Antibody variants against a polymerase beta nucleotidyltransferase domain-containing protein

The target is a bacterial polymerase beta nucleotidyltransferase domain-containing protein: MIKATPEQLKIISAILAVHVPGVEARVFGSRITGTPKDYSDLDLALVGAAKLDTAVIGNLREAFEESDIPFRVDIIDWHSISKEFQKIILKKYEVLTP

The starting antibody Fv, with VH and VL each numbered sequentially, is: VH: QVQLVQSGAEVKKPGSSVKVSCKASGGTLVPLINHWVRQAPGQGLEYLGYILHNYDFINYNEKFKGRVTITADKSTSTAYMELSSLRSEDTAVYYCARTDVSPEGVLRQYWGQGTMVTVSS VL: DVVMTQSPLSLPVTLGQPASISCRSSQSVLSEYGNNMLYWFQQRPGQSPRRLIYKASKRASGVPDRFSGSGSGTDFTLKISRVEAEDVGVYYCMQKLHKPYTFGQGTKLEIK

A model of the two together, with the target as the first chain:
Amino acid sequence: MIKATPEQLKIISAILAVHVPGVEARVFGSRITGTPKDYSDLDLALVGAAKLDTAVIGNLREAFEESDIPFRVDIIDWHSISKEFQKIILKKYEVLTP
Amino acid sequence: QVQLVQSGAEVKKPGSSVKVSCKASGGTLVPLINHWVRQAPGQGLEYLGYILHNYDFINYNEKFKGRVTITADKSTSTAYMELSSLRSEDTAVYYCARTDVSPEGVLRQYWGQGTMVTVSS
Amino acid sequence: DVVMTQSPLSLPVTLGQPASISCRSSQSVLSEYGNNMLYWFQQRPGQSPRRLIYKASKRASGVPDRFSGSGSGTDFTLKISRVEAEDVGVYYCMQKLHKPYTFGQGTKLEIK
């Protein structure tokens, strides 16, 4: 589950629309129980027609870092992860709408 | 090279309105966020609000809500800030600041040259 | 509104010497996700502001490495390791966690 305001989600969507137009973004992730100062990242799996260029992924990470988003946005390429990990994500995810 | 160009200085009477424009010159950038900030003479910076360019999402500083209107024109890649019911306290240099995405996908932050708005009888 | 208080307001410095500017916020600007939403800007005489530091400690592109930021929560510092003539101007901290976003009053850096 993601904790982000509608404003933050629109900023994220705007960055994605510029960098990876037409690519579906799946929000996923599990909470890790821990200390009273738990920090949660936003986890995105990008589902293109094929594997994305590593330069594109790098540029996305840099763009989120320089944005006003107050949390880290973790990006993975759907086609670059294991089938097992894909199955884990498929159990619980949400599509980020632009 | 890319520059943000703002409309020219204006002298206004109390109770009137001013509309300041901000447009990129000298390149093709994809605007992402337009911010507006002002600076009264000899004073610090004050945040007015922002618009996500090409989206209908705007945030205003509540101090100015009802008097400030921030818009953007997709066809010209121009952002606007309009301040109504002007008072002498609104005399300031008004800056736009914009985050753009370059064709290489790199975020760049640009500031306009500022627009002096003077409100006097 | 979150009040950002800078110290000192006027900072005369000898060329080549270090400079340090303090910024305190009336509320924590540390997000629940561990990022400090604290920014530093430089405004040279007669120019528009430019961003130096984002998220407390990260240097913006094109900013010399003699500029550094540190701190967390409510207390933050901008340091210039070796002041150069081009560093003259007013420095502002800004928070972007609480709406409305707010700036400090500014610190005027001058060469002695």
């Amino acid at each position: 589950m993601i904790k982000a305001t509608p404003e933050q989600l629109k900023i994220i969507s705007a960055i994605l629309a510029v960098h990876v137009p037409g690519v579906e973004a799946r929000v996923f992730g599990s909470r890790i129980t821990g200390t009273p100062k738990d920090y949660s990242d936003l986890d995105l799996a990008l589902v293109g027609a094929a594997k994305l260029d590593t330069a594109v992924i790098g540029n996305l990470r840099e763009a989120f870092e320089e944005s006003d988003i107050p949390f880290r946005v973790d990006i993975i390429d759907w086609h670059s992860i294991s089938k097992e990990f894909q199955k884990i994500i498929l159990k619980k995810y949400e599509v980020l709408t632009p | 090279q890319v520059q943000l160009v703002q409309s020219g200085a204006e002298v206004k009477k109390p109770g009137s309105s001013v509309k300041v424009s901000c447009k990129a010159s000298g390149g093709t950038l994809v605007p992402l966020i337009n911010h507006w900030v002002r600076q009264a003479p000899g004073q610090g910076l004050e945040y007015l609000g922002y618009i996500l360019h090409n989206y209908d999402f705007i945030n205003y500083n509540e101090k100015f809500k009802g008097r400030v209107t921030i818009t953007a024109d997709k066809s010209t890649s121009t952002a606007y800030m309009e301040l109504s019911s002007l008072r002498s306290e609104d005399t300031a240099v008004y800056y736009c600041a914009r985050t753009d995405v370059s064709p290489e996908g790199v975020l760049r932050q640009y500031w306009g040259q500022g627009t002096m708005v003077t409100v006097s009888s | 509104d979150v009040v950002m208080t800078q110290s000192p307001l006027s900072l005369p410095v000898t060329l080549g010497q270090p400079a340090s500017i303090s910024c305190r916020s009336s509320q924590s600007v540390l997000s629940e996700y561990g990022n400090n939403m604290l920014y530093w800007f430089q405004q040279r005489p007669g120019q528009s502001p430019r961003r130096l530091i984002y998220k407390a400690s990260k240097r913006a592109s094109g900013v010399p490495d003699r500029f550094s930021g540190s701190g967390s929560g409510t207390d933050f510092t901008l340091k210039i390791s070796r002041v150069e003539a081009e560093d003259v101007g007013v420095y502002y901290c800004m928070q972007k966690l609480h709406k409305p976003y707010t700036f400090g009053q500014g610190t005027k850096l001058e060469i002695k």

Every structure and every statement about binding here comes from computation, with nothing measured in the laboratory.

1. What does tryptophan in place of VH Tyr55 do? Predicted affinity stays about level, and the starting design remains the incumbent. Either ring at this CDR-H2 position rests against Ala14 in a target helix. The larger indole finds no additional partner, which may be why its extra surface earns nothing.

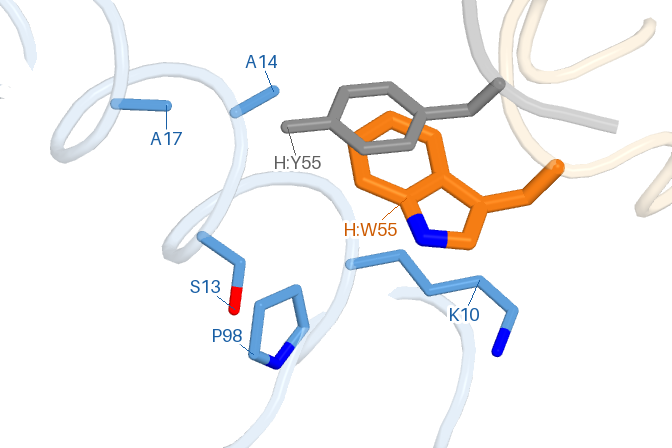
Tryptophan (orange) in place of VH Tyr55 (gray), with target residues including Lys10, Ser13 and Ala14 in blue. Here and below, any dashes link polar atoms that lie close in one sampled model; the text goes by what most predictions agree on, which may be fewer bonds.

2. How does aspartate in place of VL Glu32 fare? Predicted affinity falls, so glutamate stays. This CDR-L1 residue only grazes target Asp38 and Tyr39, yet with aspartate the complex cannot be modelled reliably. The edit keeps the charge and shortens the side chain by one carbon; such faint contacts do not explain the loss.

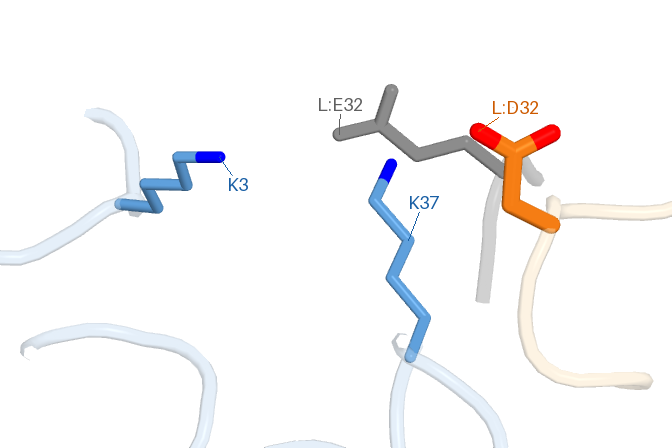
Aspartate in place of VL Glu32, with target Lys3 and Lys37.

3. What about leucine in place of VL Tyr33? The modelled interaction gets weaker, and the edit is dropped. The tyrosine, in CDR-L1, lies against Pro70 and Phe71 in a target loop, while the variant has no dependable placement. A flat aromatic ring probably suits those neighboring rings better than a shorter, branched side chain does.

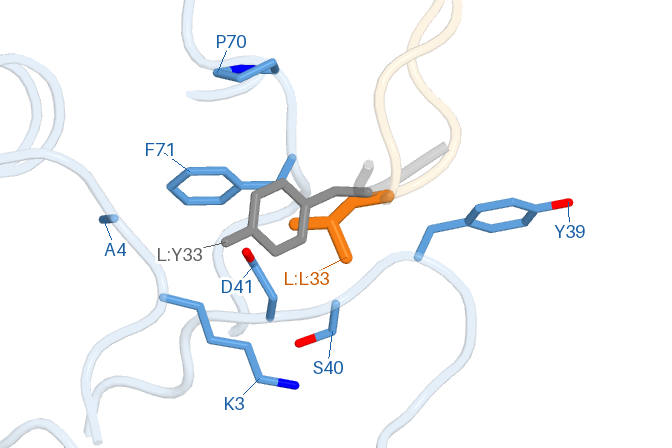
Leucine in place of VL Tyr33, with target residues including Tyr39, Pro70 and Phe71.

4. What follows from glutamate in place of VH Tyr50? It is predicted to impair binding, so the incumbent stands. This CDR-H2 tyrosine both touches target Glu7 and hydrogen-bonds to it. The variant's own contacts are too uncertain to describe, but putting a second acid beside Glu7 plausibly trades that bond for repulsion.

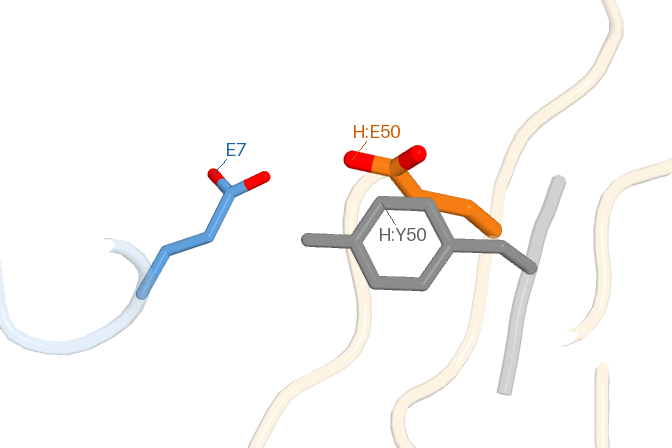
Glutamate in place of VH Tyr50, with target Glu7.

5. Does arginine in place of VH Glu104 make a difference? It is predicted to be harmless but offers no advantage, and glutamate stays. In CDR-H3, Glu104 hydrogen-bonds through its backbone to target Asn59, whereas arginine makes no lasting contact. Tolerance of a reversed charge suggests that this side chain contributes little.

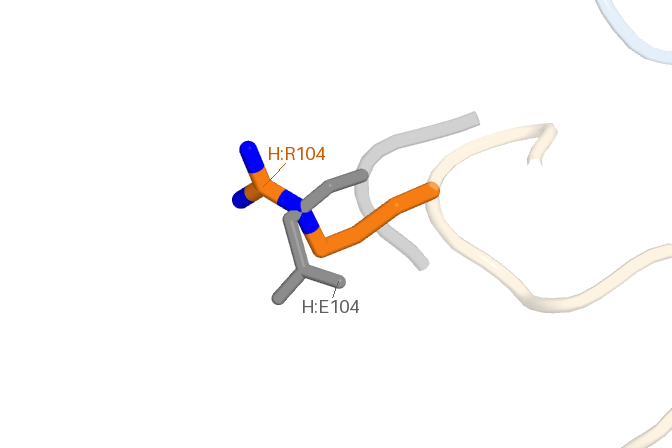
Arginine in place of VH Glu104, with no target residue near enough to draw.

6. What happens with isoleucine in place of VH Val101? Predicted affinity rises, and this variant becomes the incumbent. Valine at this CDR-H3 position touches target Val18; isoleucine keeps that contact and also reaches Ala14 and Ile15. One extra carbon seems to fill space against the helix's hydrophobic face while preserving valine's branching near the backbone.

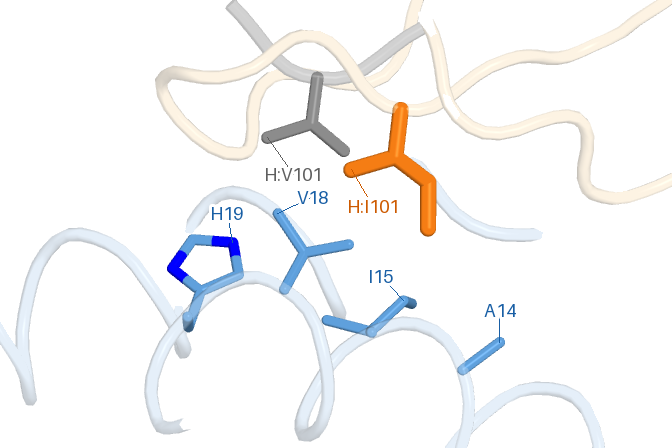
Isoleucine in place of VH Val101, with target Ala14, Ile15, Val18 and His19.

7. How does alanine in place of VH Asn34 compare? Predicted affinity decreases, and asparagine is retained. Neither residue at this CDR-H1 position contacts the target consistently, so the interface offers no direct explanation. Asparagine might help support the antibody's own loops.

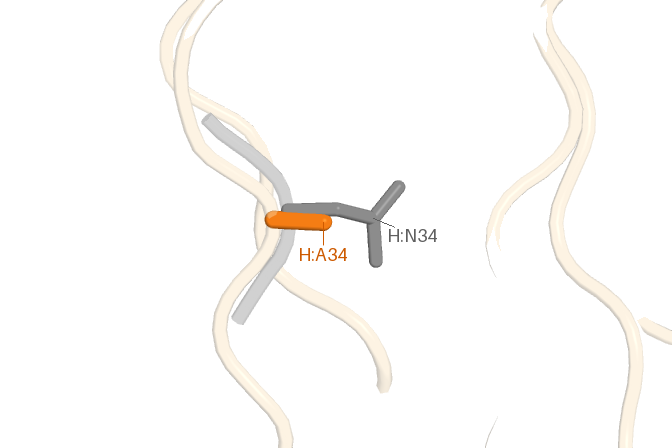
Alanine in place of VH Asn34, with no target residue close enough to show.

8. What is the effect of arginine in place of VL Tyr39? Predicted affinity falls sharply, and the edit is discarded. The CDR-L1 tyrosine hydrogen-bonds to target Asp68, and with arginine no trustworthy complex emerges. Although a positive charge looks attractive beside an aspartate, the long, flexible side chain may not fit the space the ring occupies.

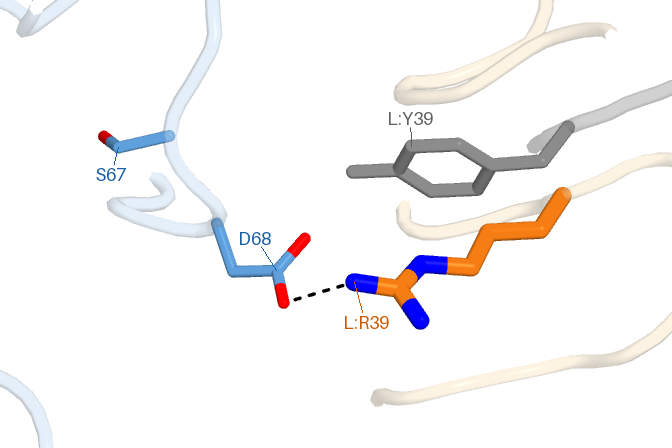
Arginine in place of VL Tyr39, with target Ser67 and Asp68.

9. What does phenylalanine in place of VL Tyr54 change? The modelled interaction is about as strong as before, so tyrosine remains. Both rings at this framework position lean on target Glu66, suggesting that the hydroxyl is dispensable.

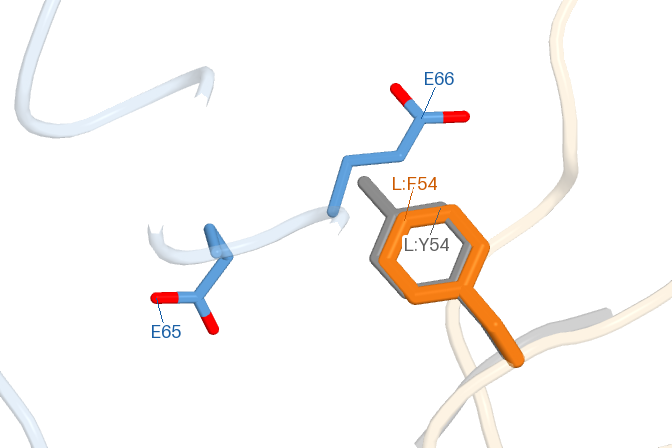
Phenylalanine in place of VL Tyr54, with target Glu65 and Glu66.

10. How does proline in place of VH Val106 fare? It is predicted to improve binding and joins VH Ile101 in the incumbent. Valine has no persistent partner, but proline sits against target Glu62. Elsewhere in CDR-H3, VH Pro103 now touches target Val18, and the backbones of VH Ser102 and Leu107 hydrogen-bond to target His19 and Glu66, respectively. Proline restricts backbone rotation, so it may hold the loop in a shape that fits the target's helices.

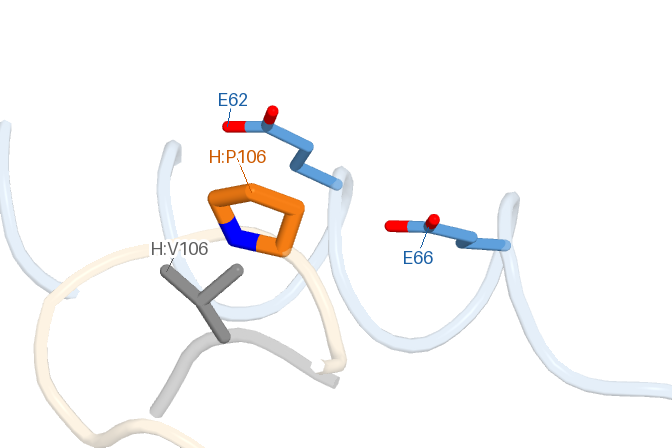
Proline in place of VH Val106, with target Glu62 and Glu66.

11. What about isoleucine in place of VL Asn35? The modelled interaction gets stronger, and the edit is carried forward. The CDR-L1 asparagine touches target Pro70 and hydrogen-bonds to its backbone. Isoleucine gives up that bond but lies along Pro70, Phe71 and Arg72. Broader nonpolar contact apparently outweighs a polar bond that must compete with water.

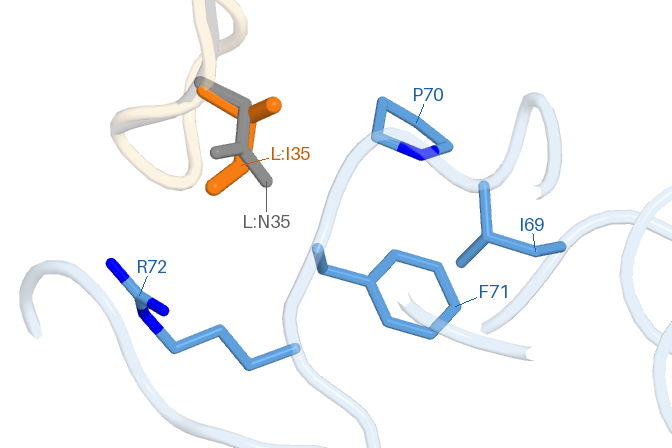
Isoleucine in place of VL Asn35, with target Ile69, Pro70, Phe71 and Arg72.

12. What happens with leucine in place of VL Glu32? The edit is predicted to be harmful and is left out. Like glutamate, leucine only skims target Asp38 and Tyr39, and the variant even gains a hydrogen bond from the VH Pro103 backbone to target His19. These contacts leave the decline unexplained. Taken with the aspartate variant, it hints that both length and charge matter here.

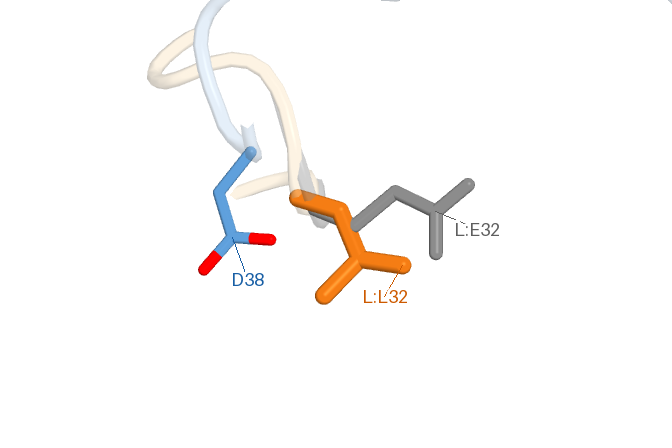
Leucine in place of VL Glu32, with target Asp38.

13. How does phenylalanine in place of VL Tyr54 behave in the present incumbent? Predicted affinity again hardly moves, and tyrosine stays. The tyrosine now touches target Glu65 as well as Glu66, and phenylalanine does the same, so the hydroxyl still appears to add little.

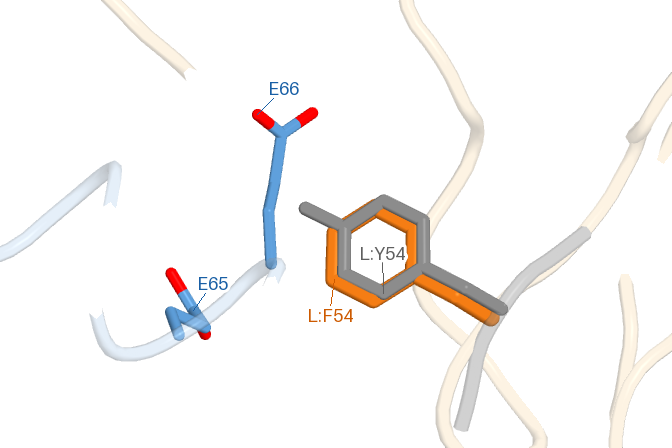
Phenylalanine in place of VL Tyr54, beside target Glu65 and Glu66.

14. What does leucine in place of VL Tyr54 do? It is predicted to be neutral and is not adopted. Leucine keeps contact with target Glu66 but not Glu65. Salt bridges from VL Arg51 to target Glu66 and from VL Lys99 to target Glu7 disappear, as does contact between VH Leu52 and target Lys10. Meanwhile VH Phe57 picks up target Pro6 and Lys10, and VL Lys58 pairs with target Glu62. The gains and losses may roughly cancel.

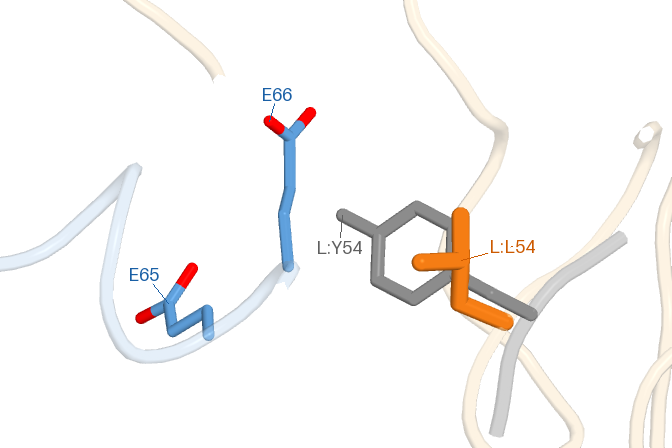
Leucine in place of VL Tyr54, with target Glu65 and Glu66.

15. What comes of glutamate in place of VL Lys58? Predicted affinity is essentially unchanged, and the incumbent stands. This CDR-L2 lysine forms a salt bridge with target Glu65 but also sits near the positive target Arg72. Glutamate holds no stable contact, so an attraction and a repulsion may be lost together.

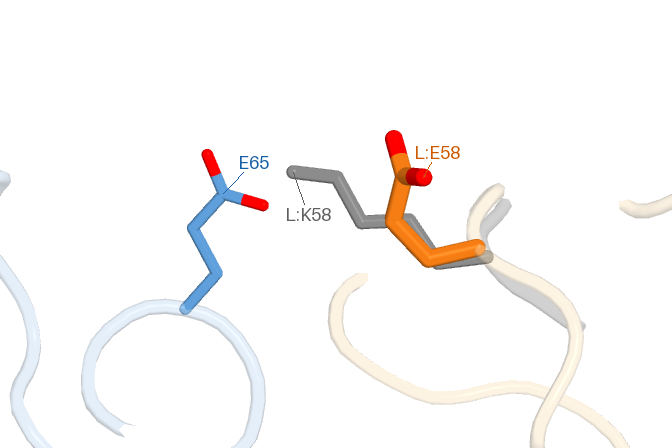
Glutamate in place of VL Lys58, with target Glu65.

The best design is variant 11, with isoleucine in place of VH Val101, proline in place of VH Val106 and isoleucine in place of VL Asn35. Its predicted binding is far better than the starting design's, and its sequence is: VH: QVQLVQSGAEVKKPGSSVKVSCKASGGTLVPLINHWVRQAPGQGLEYLGYILHNYDFINYNEKFKGRVTITADKSTSTAYMELSSLRSEDTAVYYCARTDISPEGPLRQYWGQGTMVTVSS VL: DVVMTQSPLSLPVTLGQPASISCRSSQSVLSEYGINMLYWFQQRPGQSPRRLIYKASKRASGVPDRFSGSGSGTDFTLKISRVEAEDVGVYYCMQKLHKPYTFGQGTKLEIK

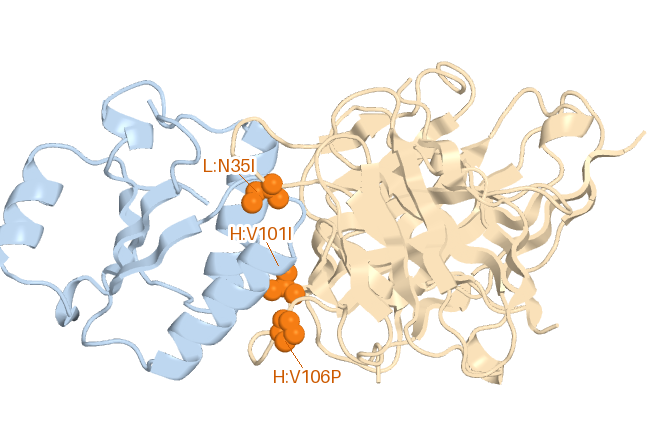
The final complex, with the target pale blue, the binder pale orange and side chains that differ from the start as orange spheres.

Against this target, the predictions favor close hydrophobic fit on two surfaces. The helix bearing target Ala14, Ile15 and Val18 prefers isoleucine to valine at VH 101, and proline at VH 106 appears to settle the surrounding loop. The target loop from Pro70 to Arg72 favors tyrosine at VL 33 and isoleucine at VL 35.

The target's acids call for hydrogen-bond donors and well-placed positive charges. In the final model, target Glu7 meets VH Tyr50 and VL Lys99, target Glu66 meets VL Arg51, and target Asp68 meets VL Lys96, while VL Lys55 hydrogen-bonds to the nearby target backbone. VH 55, VH 104, VL 54 and VL 58 tolerate the edits tried, without benefit.

The predictions argue against an acid at VH 50, leucine at VL 33 and, most strongly, arginine at VL 39. They also favor keeping VL Glu32 and VH Asn34, even though these residues have little or no direct contact with the target.